The site on this bacterial ABM domain-containing protein poses a problem of mixed chemistry. Small nonpolar residues and a methionine lie among lysines, glutamates and amides, spread over helices, loops and parts of strands. A binder has to cover the nonpolar surface while leaving each polar group with either water or a suitable partner.

Target sequence: MTTMFVRHTVSDYKTWRKVYDDFAPVQKAKGVAAEAVYRAVENPNDITVTHEFATIEAAQAFAESAELKNAMQKAGVAKAPTIWFTKKA

Starting minibinder, 88 residues: QEISDEELGRFEGWSSADVIEYVAWVLGPEADAEMSRLMARITRISRDDKRRIMRLLIRIGENHGDPAARREVIRELRELLREIARSQ

In silico complex, binder last:
């Protein structure tokens, strides 16, 4: 299992969350097996999201997908996100 | 007219460097060598040009399912980047 981490600041959490939730069918279609959303304690608009994938290849394809980038633009991401990949230890 | 001034106004506080980083992220592998060189040269972007860039990036995102339309908007963005780089 590969975990993709995405970190970005949002301008308005409620607006971002609605677009994120509406994106769930596309996440499943792209191979996301599980997801979670985290809000930084000292800045609740600093958002980290995890997406679990069966393979690194599926995770990398999702990170580069036009569908994800369009959703992030619609959600009001304040700047380019930071994305990295891990395996659970 | 397609995108409200309010929506474009969200980008008003962005530095020119943040705008360029966002362009690079949106394009990813679709940025050719020329676009990468142009983006590396650009250090100042006027408010009007920031709005023009953001409008094109939104159109690129909206055309995620139409490769031919997406390529045409990217061509328009390349031409705008050439114009901005010449004015540096």
């Amino acid at each position: 299992m590969t975990t993709m981490f995405v970190r970005h600041t949002v301008s308005d959490y409620k607006t971002w969350r609605k677009v994120y939730d509406d994106f769930a069918p596309v996440q499943k279609a792209k191979g996301v097996a599980a997801e979670a959303v985290y809000r930084a304690v000292e800045n609740p608009n600093d958002i980290t999201v995890t997406h679990e994938f069966a393979t690194i290849e599926a995770a990398q394809a999702f990170a580069e997908s036009a569908e994800l980038k369009n959703a992030m633009q619609k959600a009001g991401v304040a700047k380019a996100p930071t994305i990295w990949f891990t395996k659970k230890a | 007219q397609e995108i409200s001034d309010e929506e474009l106004g969200r980008f008003e506080g962005w530095s020119s460097a943040d705008v360029i980083e966002y362009v690079a992220w949106v394009l990813g592998p679709e940025a050719d060598a020329e676009m990468s060189r142009l983006m590396a040269r650009i250090t100042r972007i006027s408010r009007d040009d920031k709005r023009r860039i953001m409008r094109l990036l939104i159109r690129i995102g909206e055309n995620h399912g139409d490769p031919a339309a997406r390529r045409e908007v990217i061509r328009e963005l390349r031409e705008l980047l050439r114009e901005i780089a010449r004015s540096q």

All structures and outcomes described here are computed predictions, not experimental measurements. Each step makes one or two substitutions in the template, meaning the best binder design so far. The first template is the starting design, which cannot be placed on the target with confidence.

## Step 1: Position 29

With P29R, the modelled interface improves. The binder now takes up a defined position, with R29, in the loop after helix 2, just brushing target E64. So slight a contact explains little, and relief from proline's backbone constraint may matter as well as charge attraction. R29 enters the template.

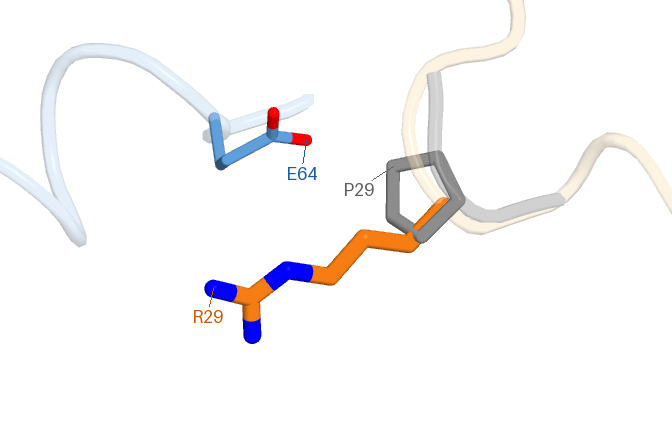
P29R beside target E64, with the old side chain in gray, the new one in orange and target residues in blue. The close-ups each come from a single predicted structure, whose polar contacts are dashed; the text counts only contacts that most of the models share.

## Step 2: Positions 25 and 62

W25V with E62N gives a far poorer predicted binder, with no reliable placement. In the template, W25 on helix 2 lies against target K69, M72, A80 and P81 and makes a backbone hydrogen bond with K69, whereas E62 only grazes target N70. Valine probably cannot cover the patch that the indole spans, although the two substitutions are not separated.

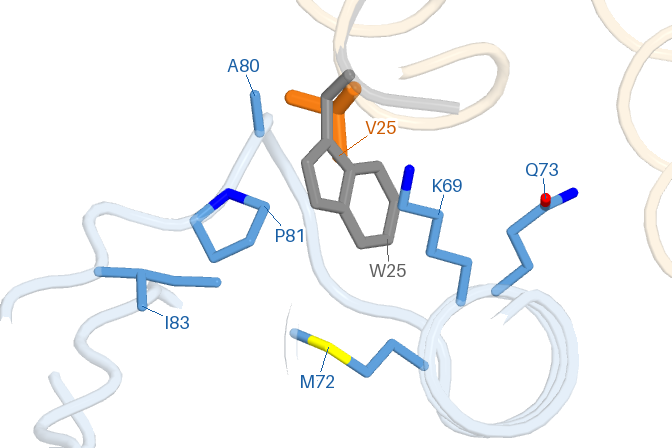
W25V laid onto the template's pose, with target K69, M72, Q73, A80, P81 and I83.

## Step 3: Position 21

Predicted affinity decreases with E21L. Glutamate and leucine at this helix 2 position both make only glancing contact with target A80, so the contacts do not account for the loss.

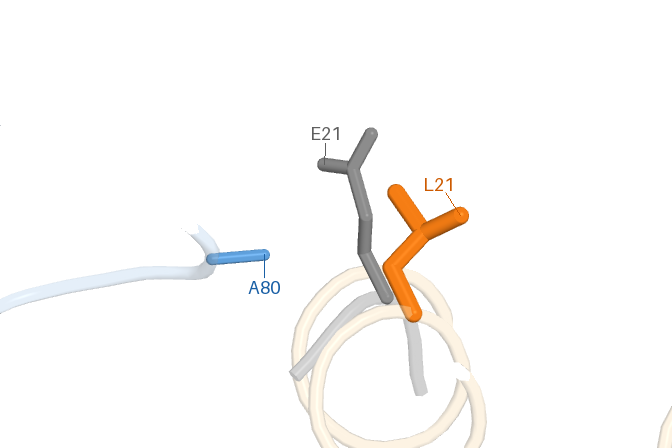
E21L beside target A80.

## Step 4: Positions 21 and 57

E21R and L57H together bring a large predicted loss, and the binding mode becomes uncertain. E21 only skims target A80, but L57 on helix 4 makes a backbone hydrogen bond with target Q73. Histidine may shift that helix, or reversing the charge at 21 may be unfavorable near the target's lysines.

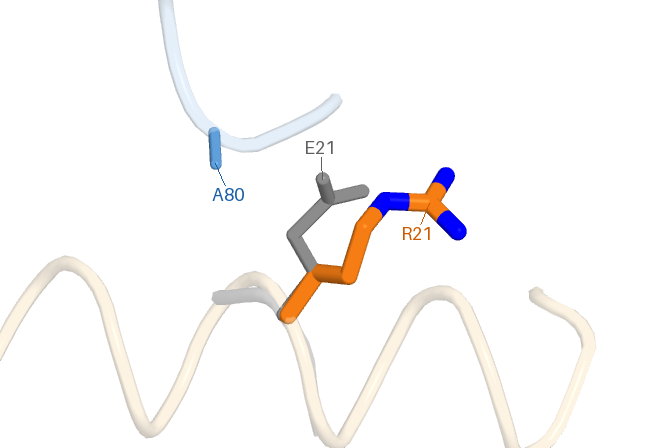
E21R laid onto the template's pose, with target A80.

## Step 5: Position 29

With R29V, predicted affinity is lower. Valine gains a backbone hydrogen bond with target E64, but binder H64 loses its packing against target E67. Since valine also replaces the original proline, arginine appears to offer something beyond backbone freedom, perhaps a positive charge near these glutamates.

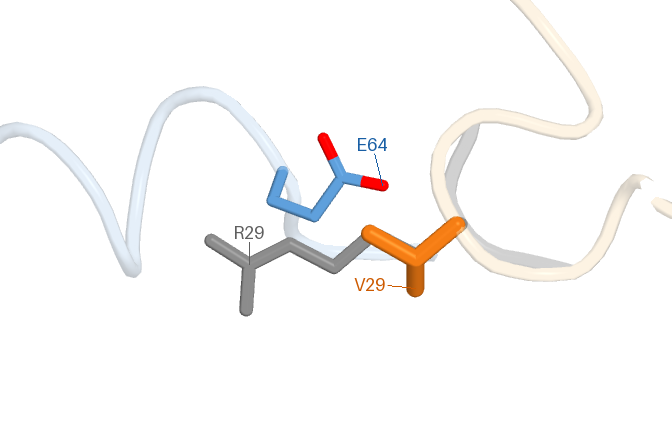
R29V beside target E64.

## Step 6: Positions 26 and 64

The modelled interface deteriorates sharply under V26S and H64P, leaving no dependable arrangement. In the template, V26 lightly contacts target K69 and Q73, and the loop residue H64 rests against target A66, E67 and N70. Serine offers less nonpolar surface, while proline removes the imidazole and constrains the loop. Either could be responsible.

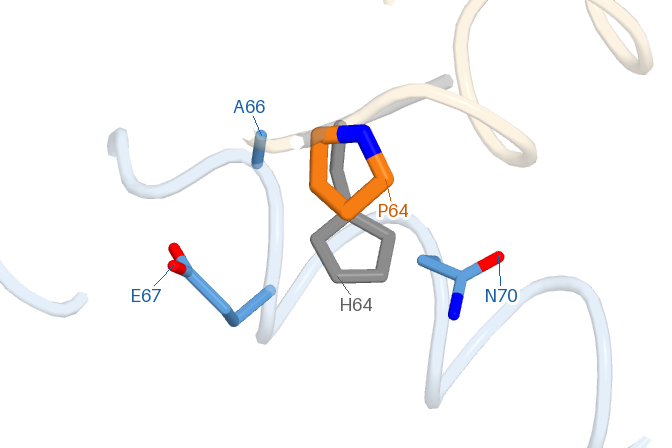
H64P with target A66, E67 and N70.

## Step 7: Position 26

V26E makes a much poorer predicted binder, which no longer docks convincingly. Valine only just reaches target K69 and Q73, and glutamate might be expected to pair with the lysine. The outcome suggests instead that the position is partly enclosed, so that stripping water from a carboxylate costs more than an ion pair repays.

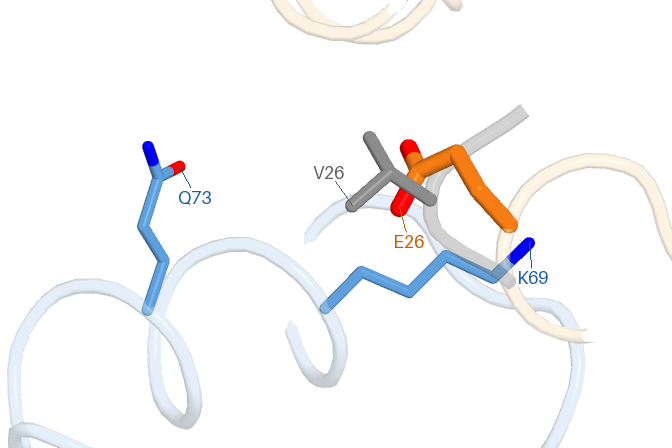
V26E with target K69 and Q73.

## Step 8: Positions 10 and 62

R10K with E62K lowers predicted affinity. On helix 1, R10 has no persistent target contact, and K10 merely brushes target Q73. Position 62 grazes target N70 with either side chain. These small differences leave the loss unexplained.

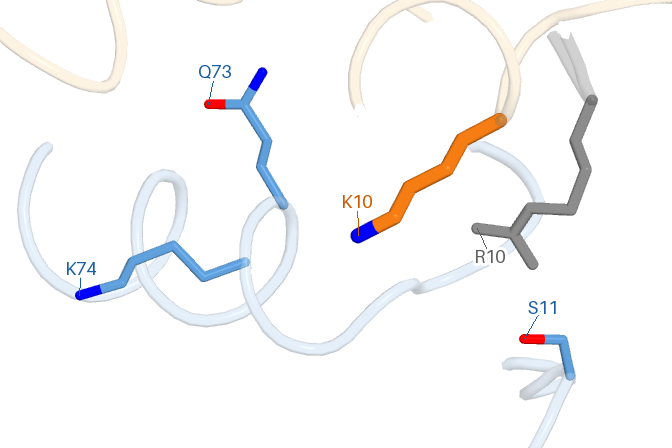
R10K with target S11, Q73 and K74.

## Step 9: Positions 22 and 28

Y22W and G28K cause a large predicted loss, with no well-defined complex. In the template, Y22 leans on target K79, and the loop glycine sits just within reach of target E64 and K69. Both replacements add bulk that may not fit, and lysine may also resist a backbone turn that glycine allows.

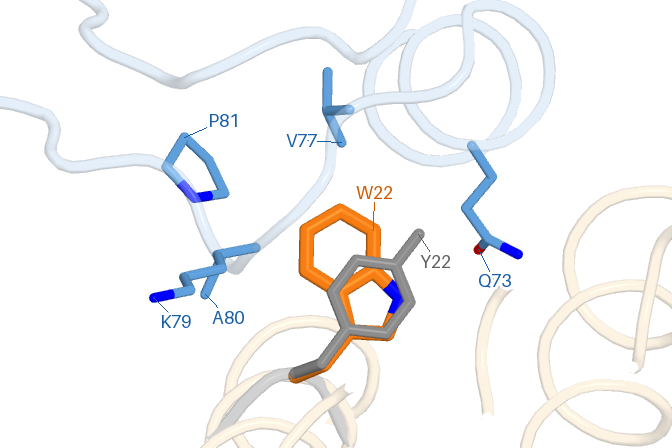
Y22W laid onto the template's pose, with target Q73, V77, K79, A80 and P81.

## Step 10: Positions 7 and 26

With E7L and V26F, predicted affinity increases greatly. F26 packs against target K69 and Q73, which valine hardly reaches, and L7 brushes target Q73 where glutamate has no lasting contact. Binder Y22 gains a hydrogen bond to the same glutamine, while binder H64 loses its packing against target N70.

Lysine and glutamine have polar tips on hydrocarbon stems. A phenyl ring can lie along those stems, which would also fit the poor showing of serine and glutamate at 26. The credit cannot be divided here, and both substitutions join the template.

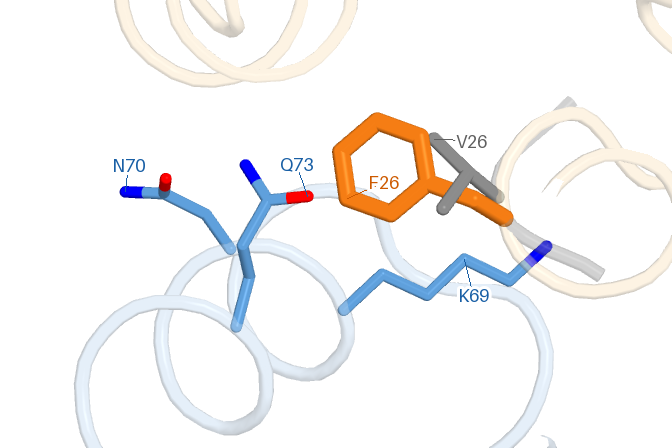
V26F with target K69, N70 and Q73.

## Step 11: Positions 18 and 54

The modelled interface deteriorates with D18Q and M54N. D18 on helix 2 packs against target K79 and forms a salt bridge with it, and neutral glutamine keeps neither contact. N54 loses methionine's light touch on target Q73. Elsewhere, binder R10 moves from target G76 to hydrogen bond with target Q73, binder Y22 loses its own bond to that residue, and binder H64 regains target N70. The missing ion pair is a plausible cause, though it is not isolated.

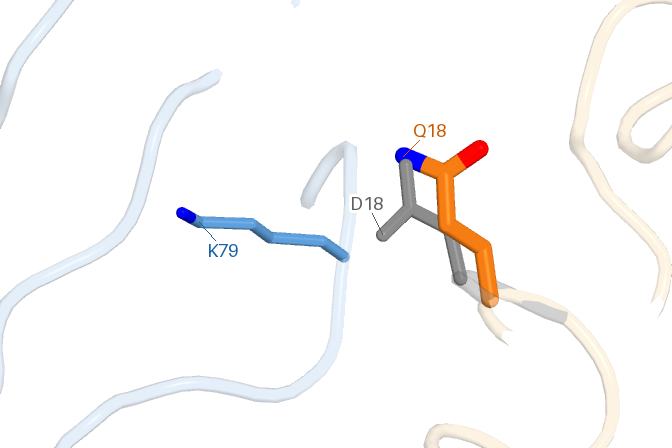
D18Q beside target K79.

## Step 12: Positions 18 and 57

For D18G with L57V, predicted affinity is much lower. The salt bridge to target K79 disappears again, and the backbone hydrogen bond between binder position 57 and target Q73 gives way to a marginal contact. Glycine and valine are also weaker helix formers than the residues they replace, which may add to the cost.

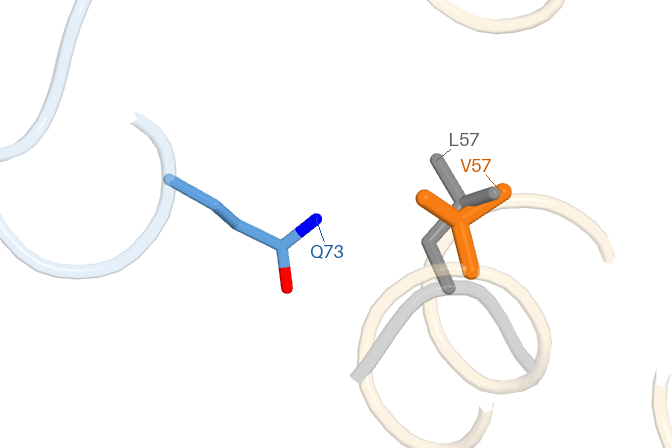
L57V beside target Q73.

## Step 13: Positions 14 and 21

W14L with E21L yields a better predicted binder. In the loop before helix 2, tryptophan contacts target A78 and K79, whereas leucine keeps only K79. Binder L7 now settles against target G76 and A78, and binder I3 against target T15, although the hydrogen bond from binder Y22 to target Q73 is lost. Position 21 still only skims target A80. The smaller residue at 14 seems to let helix 1 approach the target. Both substitutions are carried forward.

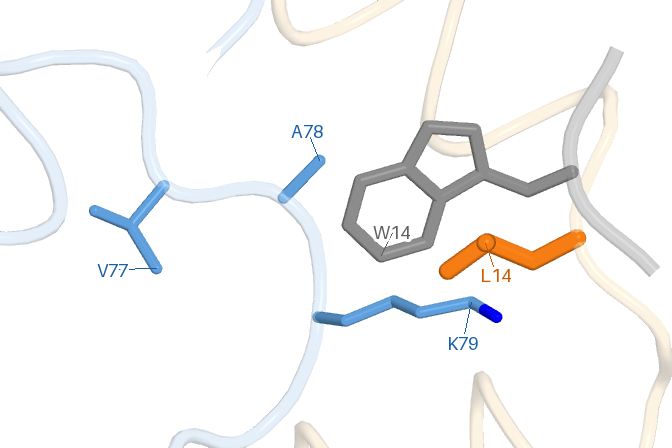
W14L with target V77, A78 and K79.

## Step 14: Position 14

The reversion L14W produces a large predicted loss. Tryptophan recovers target A78, but binder L7 leaves target G76 and A78, and binder I3 leaves target T15. Because L21 stays in place, this step isolates the benefit of leucine at 14. A large side chain can apparently add a contact of its own while preventing more useful ones nearby.

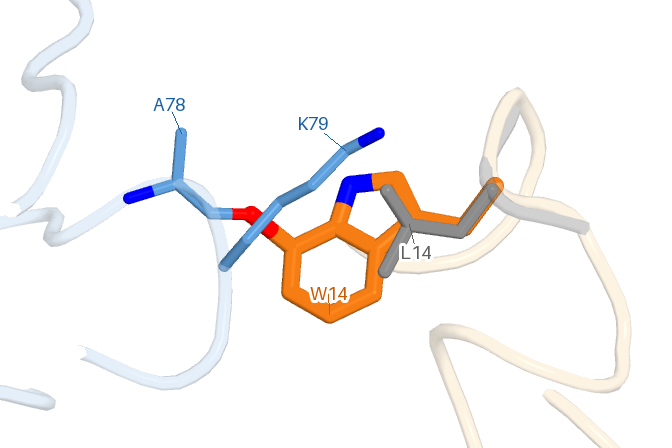
L14W with target A78 and K79.

## Step 15: Position 10

Predicted affinity decreases steeply with R10P. In the current template, R10 lies against target S11, whereas proline only grazes target S11 and A78. Binder I3 also loses its packing against target T15, as does binder L7 against target A78. Proline lacks the amide hydrogen that a helix uses, so it probably distorts helix 1.

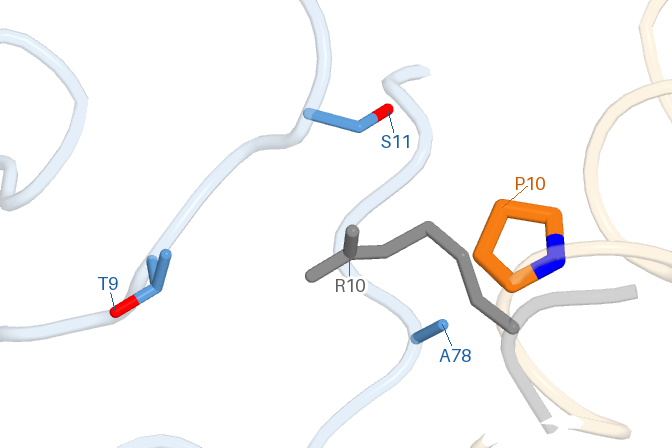
R10P with target T9, S11 and A78.

## Step 16: Position 3

I3L leaves predicted affinity essentially unchanged, and the template keeps isoleucine. I3 rests against target T15 and K74, while leucine finds no consistent partner. These contacts therefore appear dispensable, which suggests that the packing of binder L7 is the more important change in steps 13 to 15.

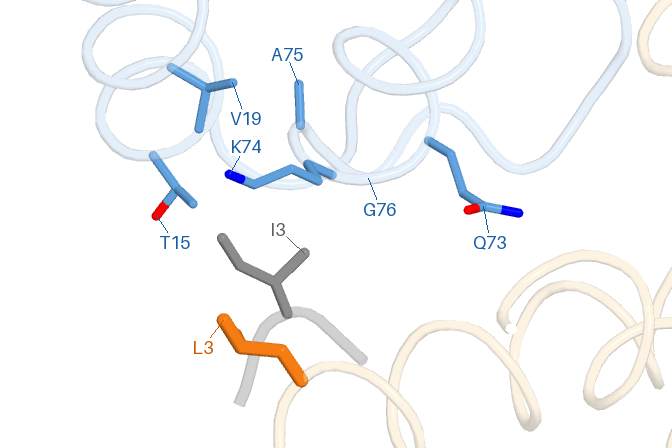
I3L with target T15, V19, Q73, K74, A75 and G76.

## Step 17: Positions 26 and 29

F26P and R29P make a far poorer predicted binder, whose position on the target is unresolved. The ring that covers target K69 and Q73 is gone, a proline sits in helix 2, and the loop regains the proline of the starting design. Lost packing and backbone strain probably both contribute.

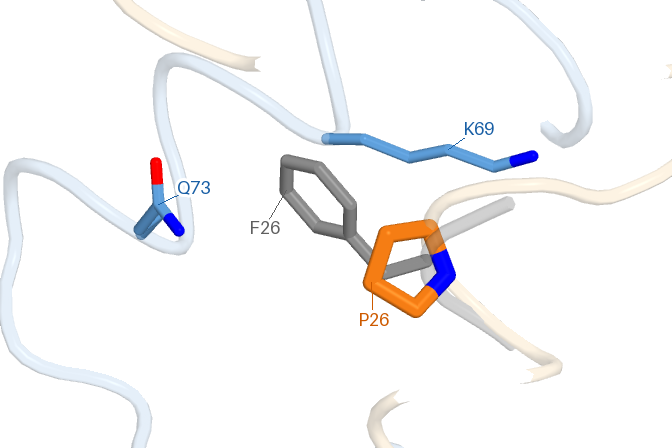
F26P laid onto the template's pose, with target K69 and Q73.

## Step 18: Positions 25 and 26

With W25A and F26R, the modelled interface deteriorates severely, and no credible docking remains. In the template, the two rings together cover target K69, M72, Q73, A80 and P81. Alanine presumably leaves much of that surface bare, while arginine would bring a positive charge close to the target lysine.

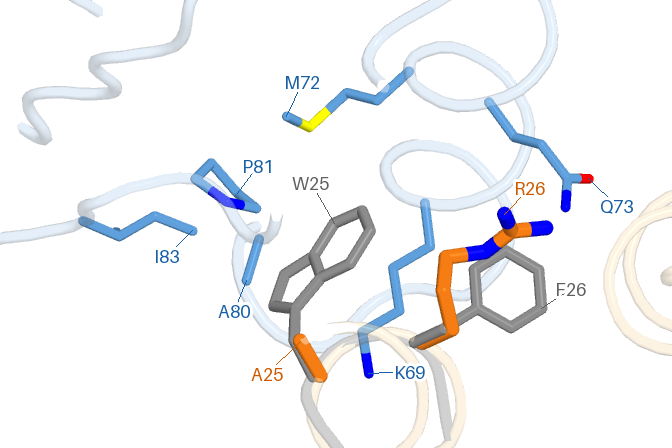
W25A and F26R laid onto the template's pose, with target K69, M72, Q73, A80, P81 and I83.

## The resulting design

The best design is the template from step 13, carrying E7L, W14L, E21L, V26F and P29R. Its interface is modelled with confidence, and its predicted affinity is far higher than that of the starting design.

Final sequence: QEISDELLGRFEGLSSADVILYVAWFLGREADAEMSRLMARITRISRDDKRRIMRLLIRIGENHGDPAARREVIRELRELLREIARSQ

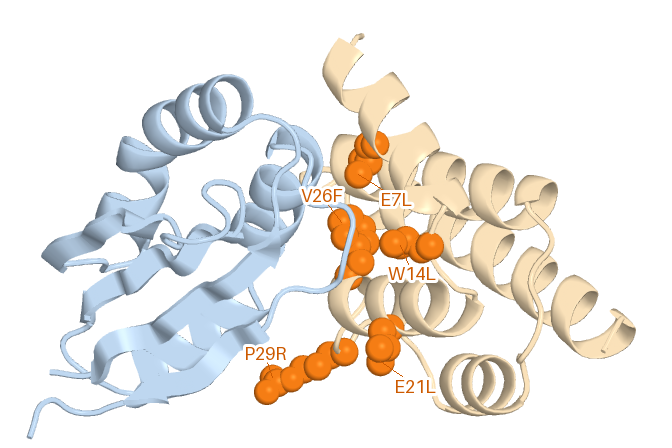
The whole final complex, with the target in pale blue, the binder in pale orange and side chains that differ from the start as orange spheres.

The predictions favor an interface built around two aromatic residues on binder helix 2, with W25 over target K69, M72, A80 and P81, and F26 along target K69 and Q73. Beside them, an acidic D18 pairs with target K79, and Y22 packs against target A78 and K79 while hydrogen bonding to the backbone of target V77. Binder L57 and H64 add support at target Q73 and at target A66 and N70, respectively. The evidence for positions 18, 22, 25, 57 and 64 comes only from paired substitutions.

The models also favor an intact helix 1, with nonpolar L7 against target Q73, G76 and A78, and with E6 and R10 at target S11. Leucine suits binder position 14, apparently by leaving room for that helix, and arginine is preferred at 29. L21 shows no benefit of its own. The changes to avoid are shrinking the aromatic pair, putting a charged or polar side chain at 26, removing the charge at 18, crowding position 14 and placing proline in the contacting helices.